Biochemist: The surface our minibinder covers is mostly helices and adjoining loops, with both charged and hydrophobic side chains. It belongs to a nucleotidyltransferase family protein from an unclassified Rheinheimera.

The target sequence is: MDHQAATSALLQQDALRLRCLQAALSLGLHDWYLGAGFLRNLIWDALHQYPKPTPLNDVDLVYFDNTDLNRSTEQRYVQQLSALVPQVQWEVKNQARMHLFHQHAPYQNCADGISRWVEVPTCVGVRLDHSGHFDFYSSFGLAENWSLSLRINPLYPRPQLFRQRIKDKGWLELWPLLQVVVPG

The starting binder, 69 residues long, is: SEQIERDYRRLARIIREGDREAARALIAQILGRPYDVDPDERADIVDEILSEEQYQIYLRLAREFGYRF

Structure prediction before any mutation:
């Protein structure tokens, strides 16, 4: 299976997600993705053969701009995105400032930040390029998302947070076909 | 959690008083301190409890400490 083509086909049939991508593109950011649950949940819905996608709770926009680390800039983007697509709750985070409070070296781009997220299937993102085509990032490959495997990030394992997130978000109830994998 | 809030309220007071050496020392201590929560949860709590004014002061001090952006 060509997983990029399969994921593109799902996105092309999801009007709300397309509007989110178009709104994010309109911000004119250089390095950005809609990440985490944006793709992860859509693929899991398809694998469960749900006739409608599960609701988007949050849409996570990550971007990288080391010339402007202001939180007010992130809030302006939230306001702009909310005006364009009020149906979702926007979260906006500049990856260039994460190391200020997190215990790691500065990220060099959005992909750097995405690769550190808690679960393998969460380490994904999509944007529209300047030609309007989907541009995917996947730290471990989209095959992981299409496998029903829910693996902990093996490079930055956080077992307690991993278990807590699965429980708190109710993922096994929403997507009962998922198979949880934790090393060790 | 309560320890994270106490630490960052103390940092906020030191910043208001303008004691740059004390702020630098406390930031280094906070970044190296184990808390009862996951480091990502700690970071989210800190980002939430700092006012925008406090964040701007913290950002300027972090640049003086040589943080790359």
């Amino acid at each position: 299976m060509d997983h990029q083509a399969a994921t593109s086909a799902l996105l092309q049939q999801d009007a709300l997600r397309l509007r989110c991508l178009q709104a994010a593109l309109s911000l004119g950011l250089h390095d950005w993705y809609l990440g985490a649950g944006f793709l992860r949940n859509l693929i899991w819905d398809a694998l469960h053969q749900y006739p409608k996608p599960t609701p988007l709770n949050d849409v996570d926009l990550v971007y990288f701009d080391n010339t402007d680390l202001n939180r007010s800039t992130e809030q302006r983007y939230v306001q702009q995105l909310s005006a364009l697509v009020p149906q979702v709750q926007w979260e906006v985070k500049n990856q260039a400032r994460m190391h200020l409070f997190h215990q790691h070296a500065p990220y060099q781009n959005c992909a750097d930040g995405i690769s550190r997220w808690v679960e393998v299937p969460t380490c994904v993102g999509v944007r529209l390029d300047h030609s309007g085509h989907f541009d995917f990032y996947s730290s471990f490959g989209l095959a992981e998302n299409w496998s029903l495997s829910l693996r902990i990030n093996p490079l930055y394992p956080r077992p307690q947070l991993f278990r807590q997130r699965i429980k708190d978000k109710g993922w096994l109830e929403l997507w009962p076909l998922l198979q949880v994998v934790v090393p060790g | 959690s309560e320890q994270i809030e106490r630490d960052y309220r103390r940092l906020a007071r030191i910043i208001r008083e303008g004691d740059r050496e004390a702020a630098r020392a406390l930031i280094a201590q906070i970044l190296g301190r184990p808390y009862d929560v996951d480091p990502d949860e700690r970071a989210d709590i800190v980002d939430e409890i700092l006012s925008e004014e406090q964040y701007q002061i913290y950002l300027r001090l972090a640049r003086e400490f040589g943080y790359r952006f």

Structural biologist: Every structure and change in binding here is a prediction, not a measurement. Each variant is built on the best design so far, the current lead, and compared with it.

Biochemist: D47->S in the binder: keep or toss, binding-wise?

Structural biologist: Toss; predicted binding worsens sharply. D47, in the binder's third helix, forms salt bridges with target R71, K93 and R97, and a backbone hydrogen bond to R71. With serine, no reliable bound structure emerges. A short, neutral side chain probably cannot satisfy that cluster of positive charges.

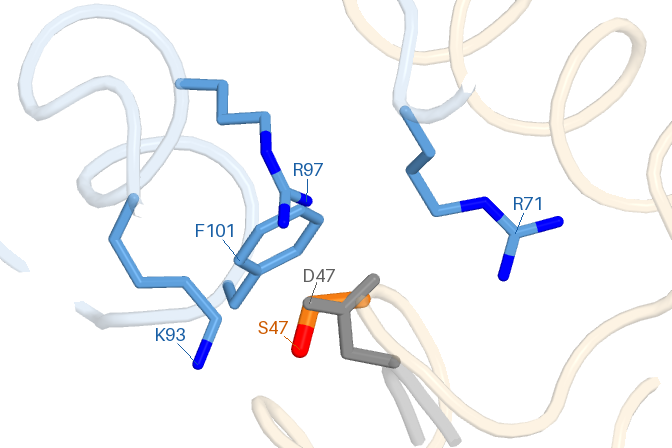
D47->S near target R71, K93 and R97, with the old side chain gray, the new one orange and target residues blue. Dashes in these pictures mark polar contacts in a single prediction; a bond that most other predictions lack is treated as absent in the text.

Biochemist: Would L31->H/D40->P/E41->G bind more weakly than the current lead, or more strongly?

Structural biologist: Probably neither; the predictions are roughly equal, so the starting design stays. In the second helix, binder position 31 trades a backbone hydrogen bond to target Q103 for packing against target L100 and a hydrogen bond to its backbone. In the third, D40 only grazes target H102, whereas proline rests against target K93. Position 41 has no lasting contact either way.

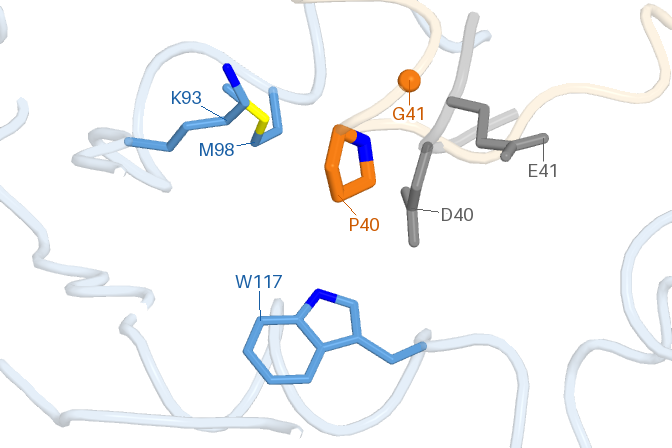
D40->P/E41->G near target K93, M98 and W117, with the old binder laid onto the new pose.

Biochemist: Characterise the binding outcome of I27->V/D40->R/Y55->F.

Structural biologist: Greatly improved predicted binding, and this becomes the current lead. Binder R40 forms a salt bridge with target D60 and lies against W117, though near the target's like-charged R165. In the fourth helix, Y55 hydrogen-bonds to the backbone of target L69 and contacts R71, L100 and F101. Phenylalanine, lacking the hydroxyl, loses that bond and settles against target R71 and R97. Position 27, in the second helix, stays off the interface. Nearby, binder E52 exchanges its salt bridge with target R71 for a hydrogen bond to that residue's backbone. The substitutions arrive together, so none can take the credit alone.

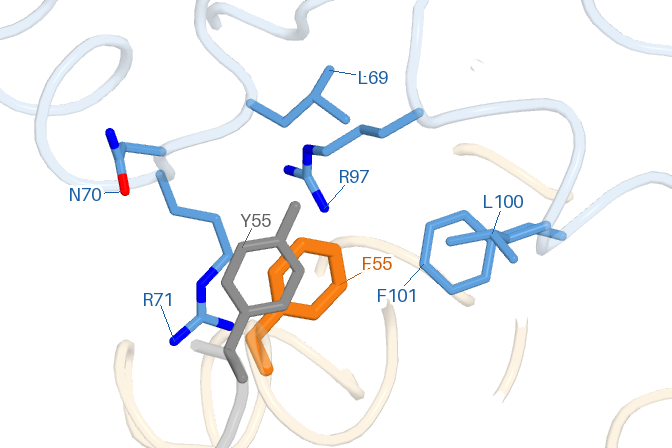
Y55->F among target L69, R71, R97, L100 and F101.

Biochemist: V37->F/R42->L/A43->L: keep or toss?

Structural biologist: Toss; binding is predicted to be far worse. In the lead, loop residue V37 brushes target R158 and L161. On the third helix, R42 lies against target F101 and hydrogen-bonds to its backbone, while A43 nestles against target K93, M98 and F101. The variant cannot be placed with confidence. Crowding or the loss of arginine's hydrogen bond could be responsible.

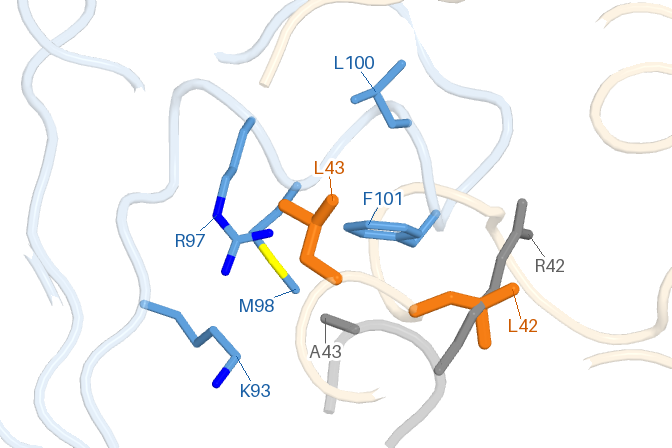
R42->L/A43->L near target K93, M98 and F101, with the variant laid onto the earlier pose.

Biochemist: Would A43->Y alone bind more weakly or more strongly?

Structural biologist: Much more weakly, by prediction. Alanine's methyl group fits against target K93, M98 and F101, and tyrosine yields no convincing complex. I infer that there is too little room for a ring.

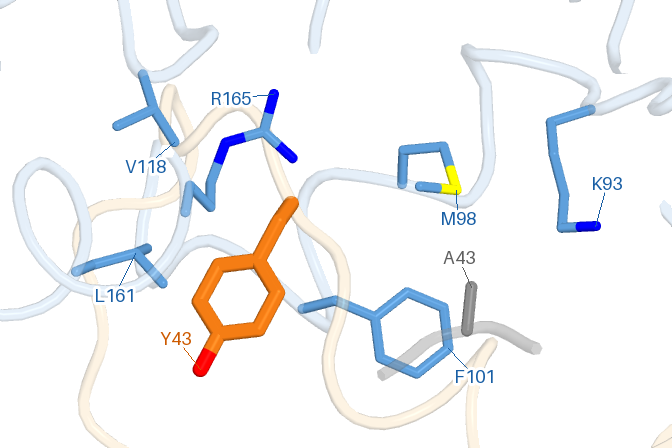
A43->Y near target K93, M98 and F101, with the variant laid onto the earlier pose.

Biochemist: How would you characterise A43->I?

Structural biologist: Severely impaired binding in the model. Isoleucine keeps alanine's partners and adds target R97, but binder P39 loses target F101, and binder Q56 loses its hydrogen bond to the backbone of target L69. As with leucine and tyrosine, extra bulk here seems to disturb the wider fit.

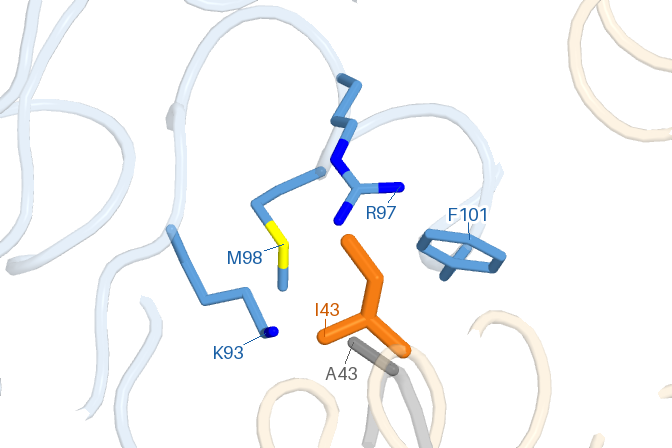
A43->I beside target K93, R97, M98 and F101.

Biochemist: Keep or toss E52->D?

Structural biologist: Toss; computed binding falls steeply. E52, at the start of the binder's fourth helix, leans on target N70 and R71 and hydrogen-bonds to the backbone of R71 and S72. Aspartate leaves the binding mode uncertain. It has the same charge but is one methylene shorter, which suggests that reach matters.

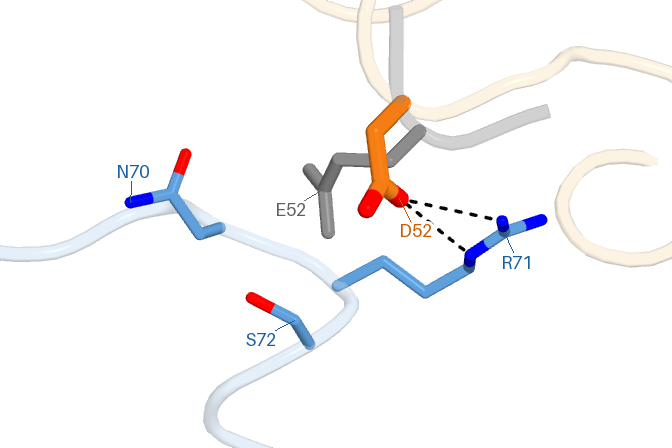
E52->D beside target N70, R71 and S72.

Biochemist: Is D44->Y weaker or stronger than the current lead?

Structural biologist: It is expected to be far weaker. D44, on the third helix, forms a salt bridge with target K93 while sitting near the target's acidic E91. Tyrosine gives no dependable pose. Losing the attraction, or adding bulk, may outweigh any relief from repulsion.

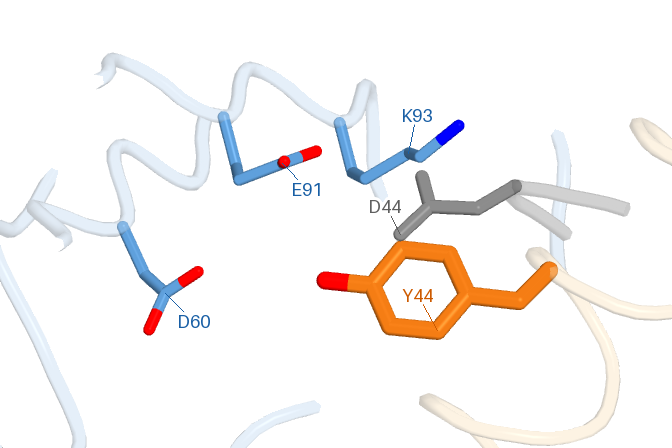
D44->Y near target D60, E91 and K93.

Biochemist: Characterise the outcome of D38->L/P39->A/R63->Q.

Structural biologist: Heavily impaired predicted binding. Binder loop residue D38 touches target L161 and forms a salt bridge with R165. P39 opens the third helix against target F101, H102 and R158, while R63, in the fourth, hardly reaches target L69. The variant has no clear placement. Losing the acid and the rigid proline ring could both matter, but the effects cannot be separated.

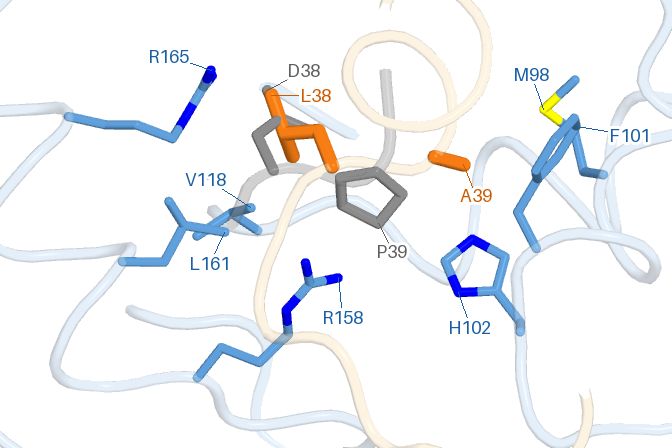
D38->L/P39->A near target F101, H102, R158, L161 and R165.

Biochemist: R40->D/Q56->R/R68->E: keep or toss?

Structural biologist: Toss; modelled binding is much worse. Binder position 40 loses its salt bridge to target D60 and now only skims K93, M98 and W117. Position 56 gives up its bond to the backbone of target L69 and scarcely meets N70. In the tail, position 68 keeps its backbone bond to target H99 but leaves P106. Binder P39 and E52 also lose contacts. An acid plausibly suits the area around target D60 poorly, though this variant does not isolate that.

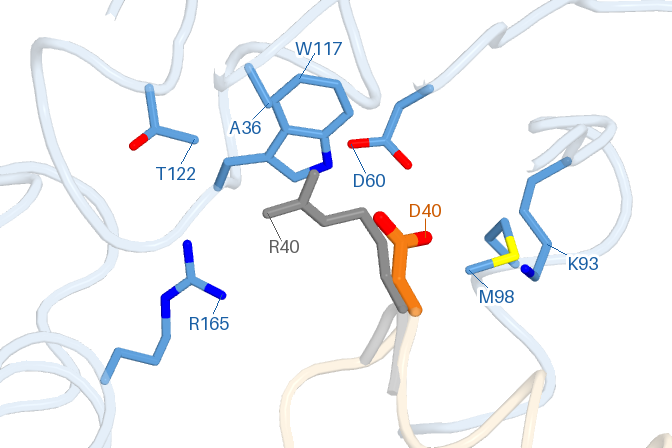
R40->D near target D60, K93, M98, W117 and R165.

Biochemist: Would R42->F bind more weakly or more strongly?

Structural biologist: Far more weakly, the prediction says. Arginine offers target F101 both packing and a hydrogen bond to its backbone, and with phenylalanine no trustworthy complex appears. Like the earlier leucine, this side chain cannot donate that bond, which may be the problem.

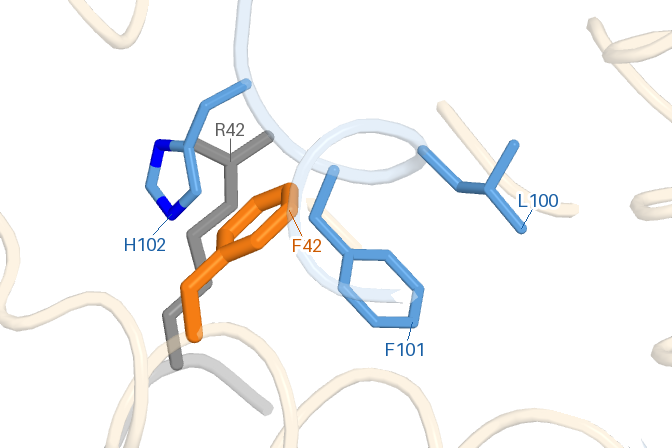
R42->F beside target L100, F101 and H102.

Biochemist: What is the binding outcome of Q56->E?

Structural biologist: Strongly impaired, as computed. Q56, on the fourth helix, hydrogen-bonds to the backbone of target L69, while the glutamate variant finds no settled position. An amide can donate to a backbone carbonyl and a carboxylate cannot, so similar shape is probably not enough.

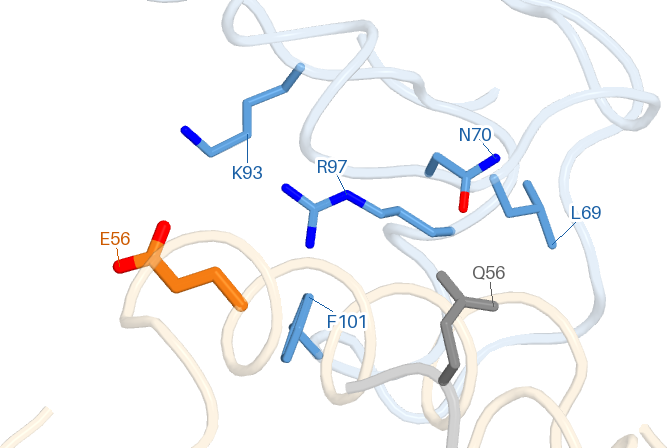
Q56->E near target L69 and N70, with the variant laid onto the earlier pose.

Biochemist: Keep or toss D47->I/E52->R/F69->Y?

Structural biologist: Toss; expected binding drops a long way. In the lead, D47 pairs with the target's basic cluster, E52 holds the backbone of target R71 and S72, and the terminal F69 rests on target L69, R97, H99 and L100. The variant's arrangement is unresolved. Both acids are sensitive when changed alone, so this says little about the tyrosine.

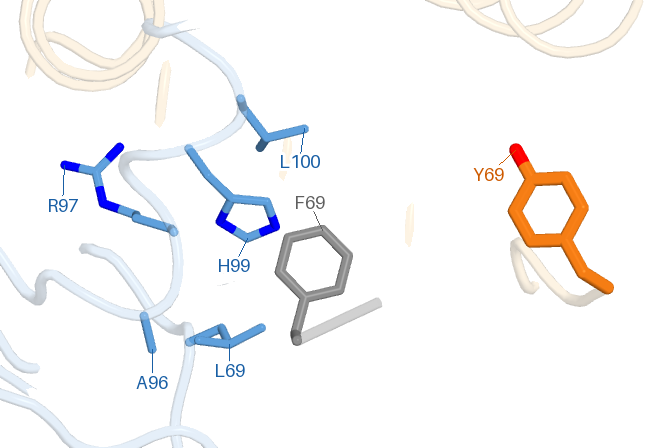
F69->Y near target L69, R97, H99 and L100, with the variant laid onto the earlier pose.

Biochemist: Would V37->Y/A43->D/E52->N be weaker or stronger?

Structural biologist: Much weaker in the prediction, with no credible docking. Binder V37 is peripheral, but aspartate brings size and charge to A43's snug site by target M98 and F101. Asparagine shortens and neutralises the side chain that reaches target R71 and S72. Either could account for the loss.

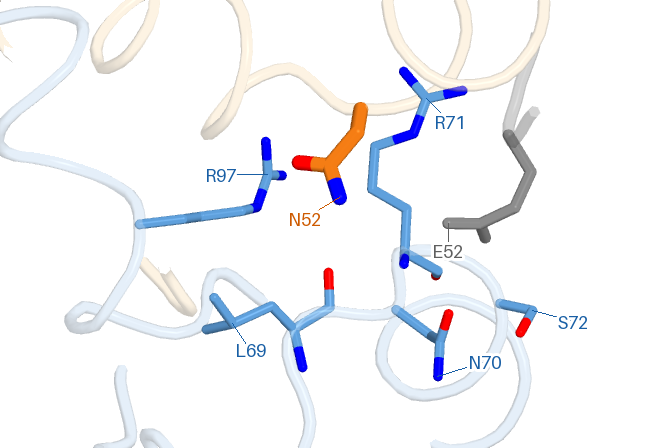
E52->N near target N70, R71 and S72, with the variant laid onto the earlier pose.

Biochemist: Characterise R33->Y/V46->Y/F69->I.

Structural biologist: Greatly impaired binding is predicted. Binder loop residue R33 bonds through its backbone to target Q103, V46 on the third helix meets target F101, and F69 covers the patch around target L100. No firm pose shows what replaces these contacts. Crowding at 46 and the missing ring at 69 are both candidates.

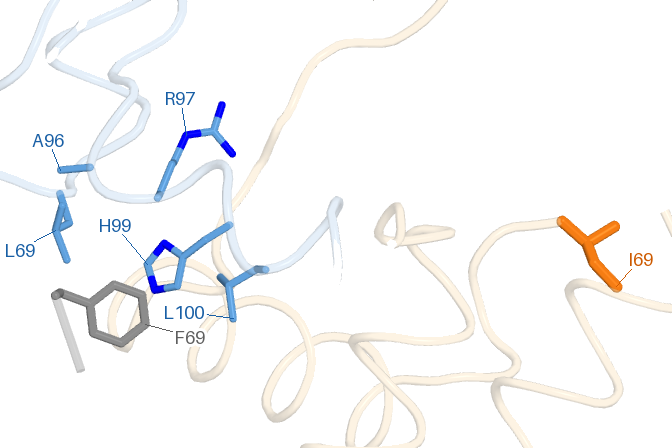
F69->I near target L69, R97, H99 and L100, with the variant laid onto the earlier pose.

Biochemist: P34->L: keep or toss?

Structural biologist: Toss; predicted binding is far poorer. This loop proline makes only glancing contact with target Q103, yet the leucine variant cannot be reliably positioned. The contacts don't explain it; perhaps proline holds the loop in shape.

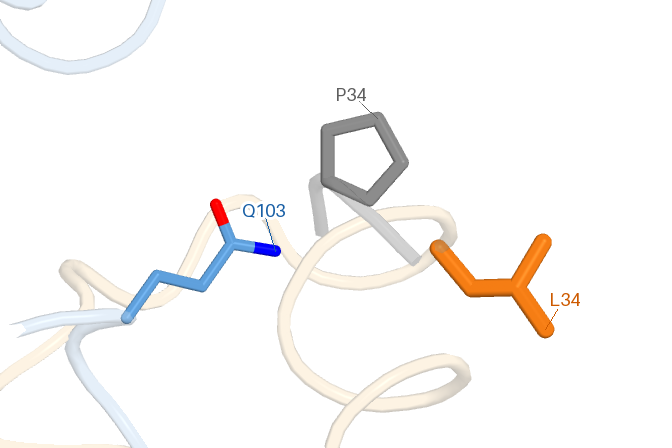
P34->L near target Q103, with the variant laid onto the earlier pose.

Biochemist: Would G32->R bind more weakly or more strongly?

Structural biologist: Much more strongly, as modelled, and it becomes the current lead. G32, at the end of the second helix, grazes target Q103, while arginine has no persistent target contact. Elsewhere, binder F65 and G66 gain backbone hydrogen bonds to target H104, and binder Y67 packs against it. The benefit appears indirect, possibly through the positioning of the binder's tail.

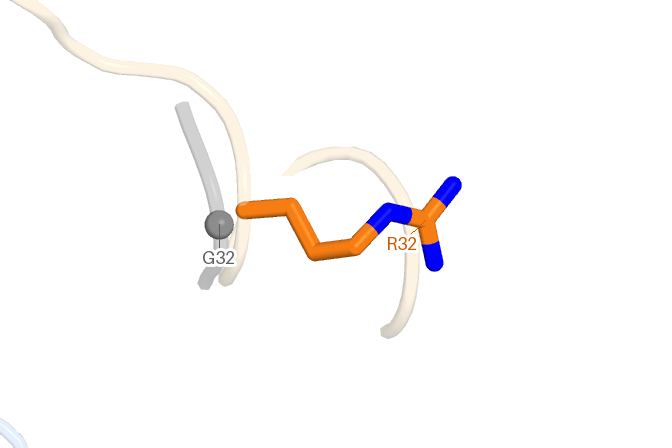
G32->R, with no target residue close enough to be drawn.

Biochemist: Characterise E52->D on this lead.

Structural biologist: Impaired predicted binding, so glutamate stays. Aspartate forms a salt bridge with target R71 but gives up the packing against N70 and R71 and the hydrogen bonds to R71 and S72. The charge pair apparently does not make up for the shorter reach.

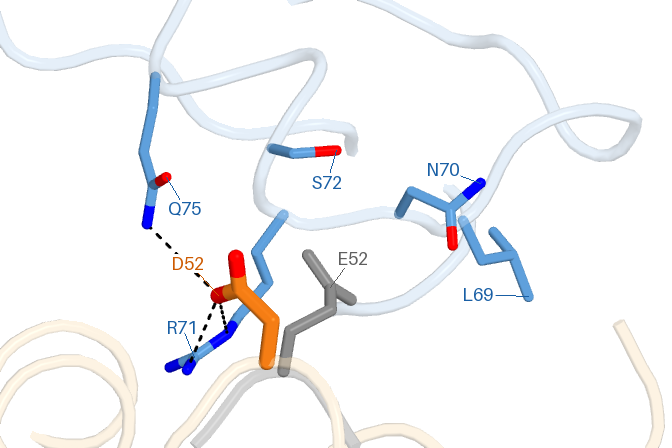
E52->D near target N70, R71, S72 and Q75.

Biochemist: Which design is best overall?

Structural biologist: The one carrying I27->V/G32->R/D40->R/Y55->F. It is predicted to bind far better than the start, with a confidently modelled interface.

Its sequence is: SEQIERDYRRLARIIREGDREAARALVAQILRRPYDVDPRERADIVDEILSEEQFQIYLRLAREFGYRF

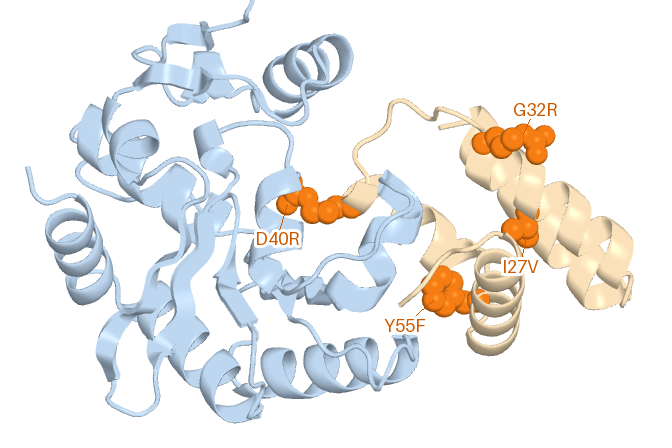
The whole final complex, with the target pale blue, the binder pale orange and side chains that differ from the start as orange spheres.

Biochemist: What does this target want from a binder?

Structural biologist: The predictions favor acids at binder positions 44 and 47, facing target K93, R71 and R97. Beside target F101, they favor a small alanine at binder position 43 and a hydrogen-bonding arginine at 42. Along the target backbone from L69 to S72, they prefer glutamate's reach at 52 and glutamine's amide at 56. At the margin, binder R32 and P34 seem to help indirectly.

Support for binder R40 by target D60 and W117, binder D38 by target R165, and hydrophobic packing from binder P39, V46, F55 and F69 is less direct, since those positions change only in combinations. The predictions argue against adding bulk at 43, removing the acids that face the basic patch, shortening 52, or losing the side-chain hydrogen-bond donors at 42 and 56.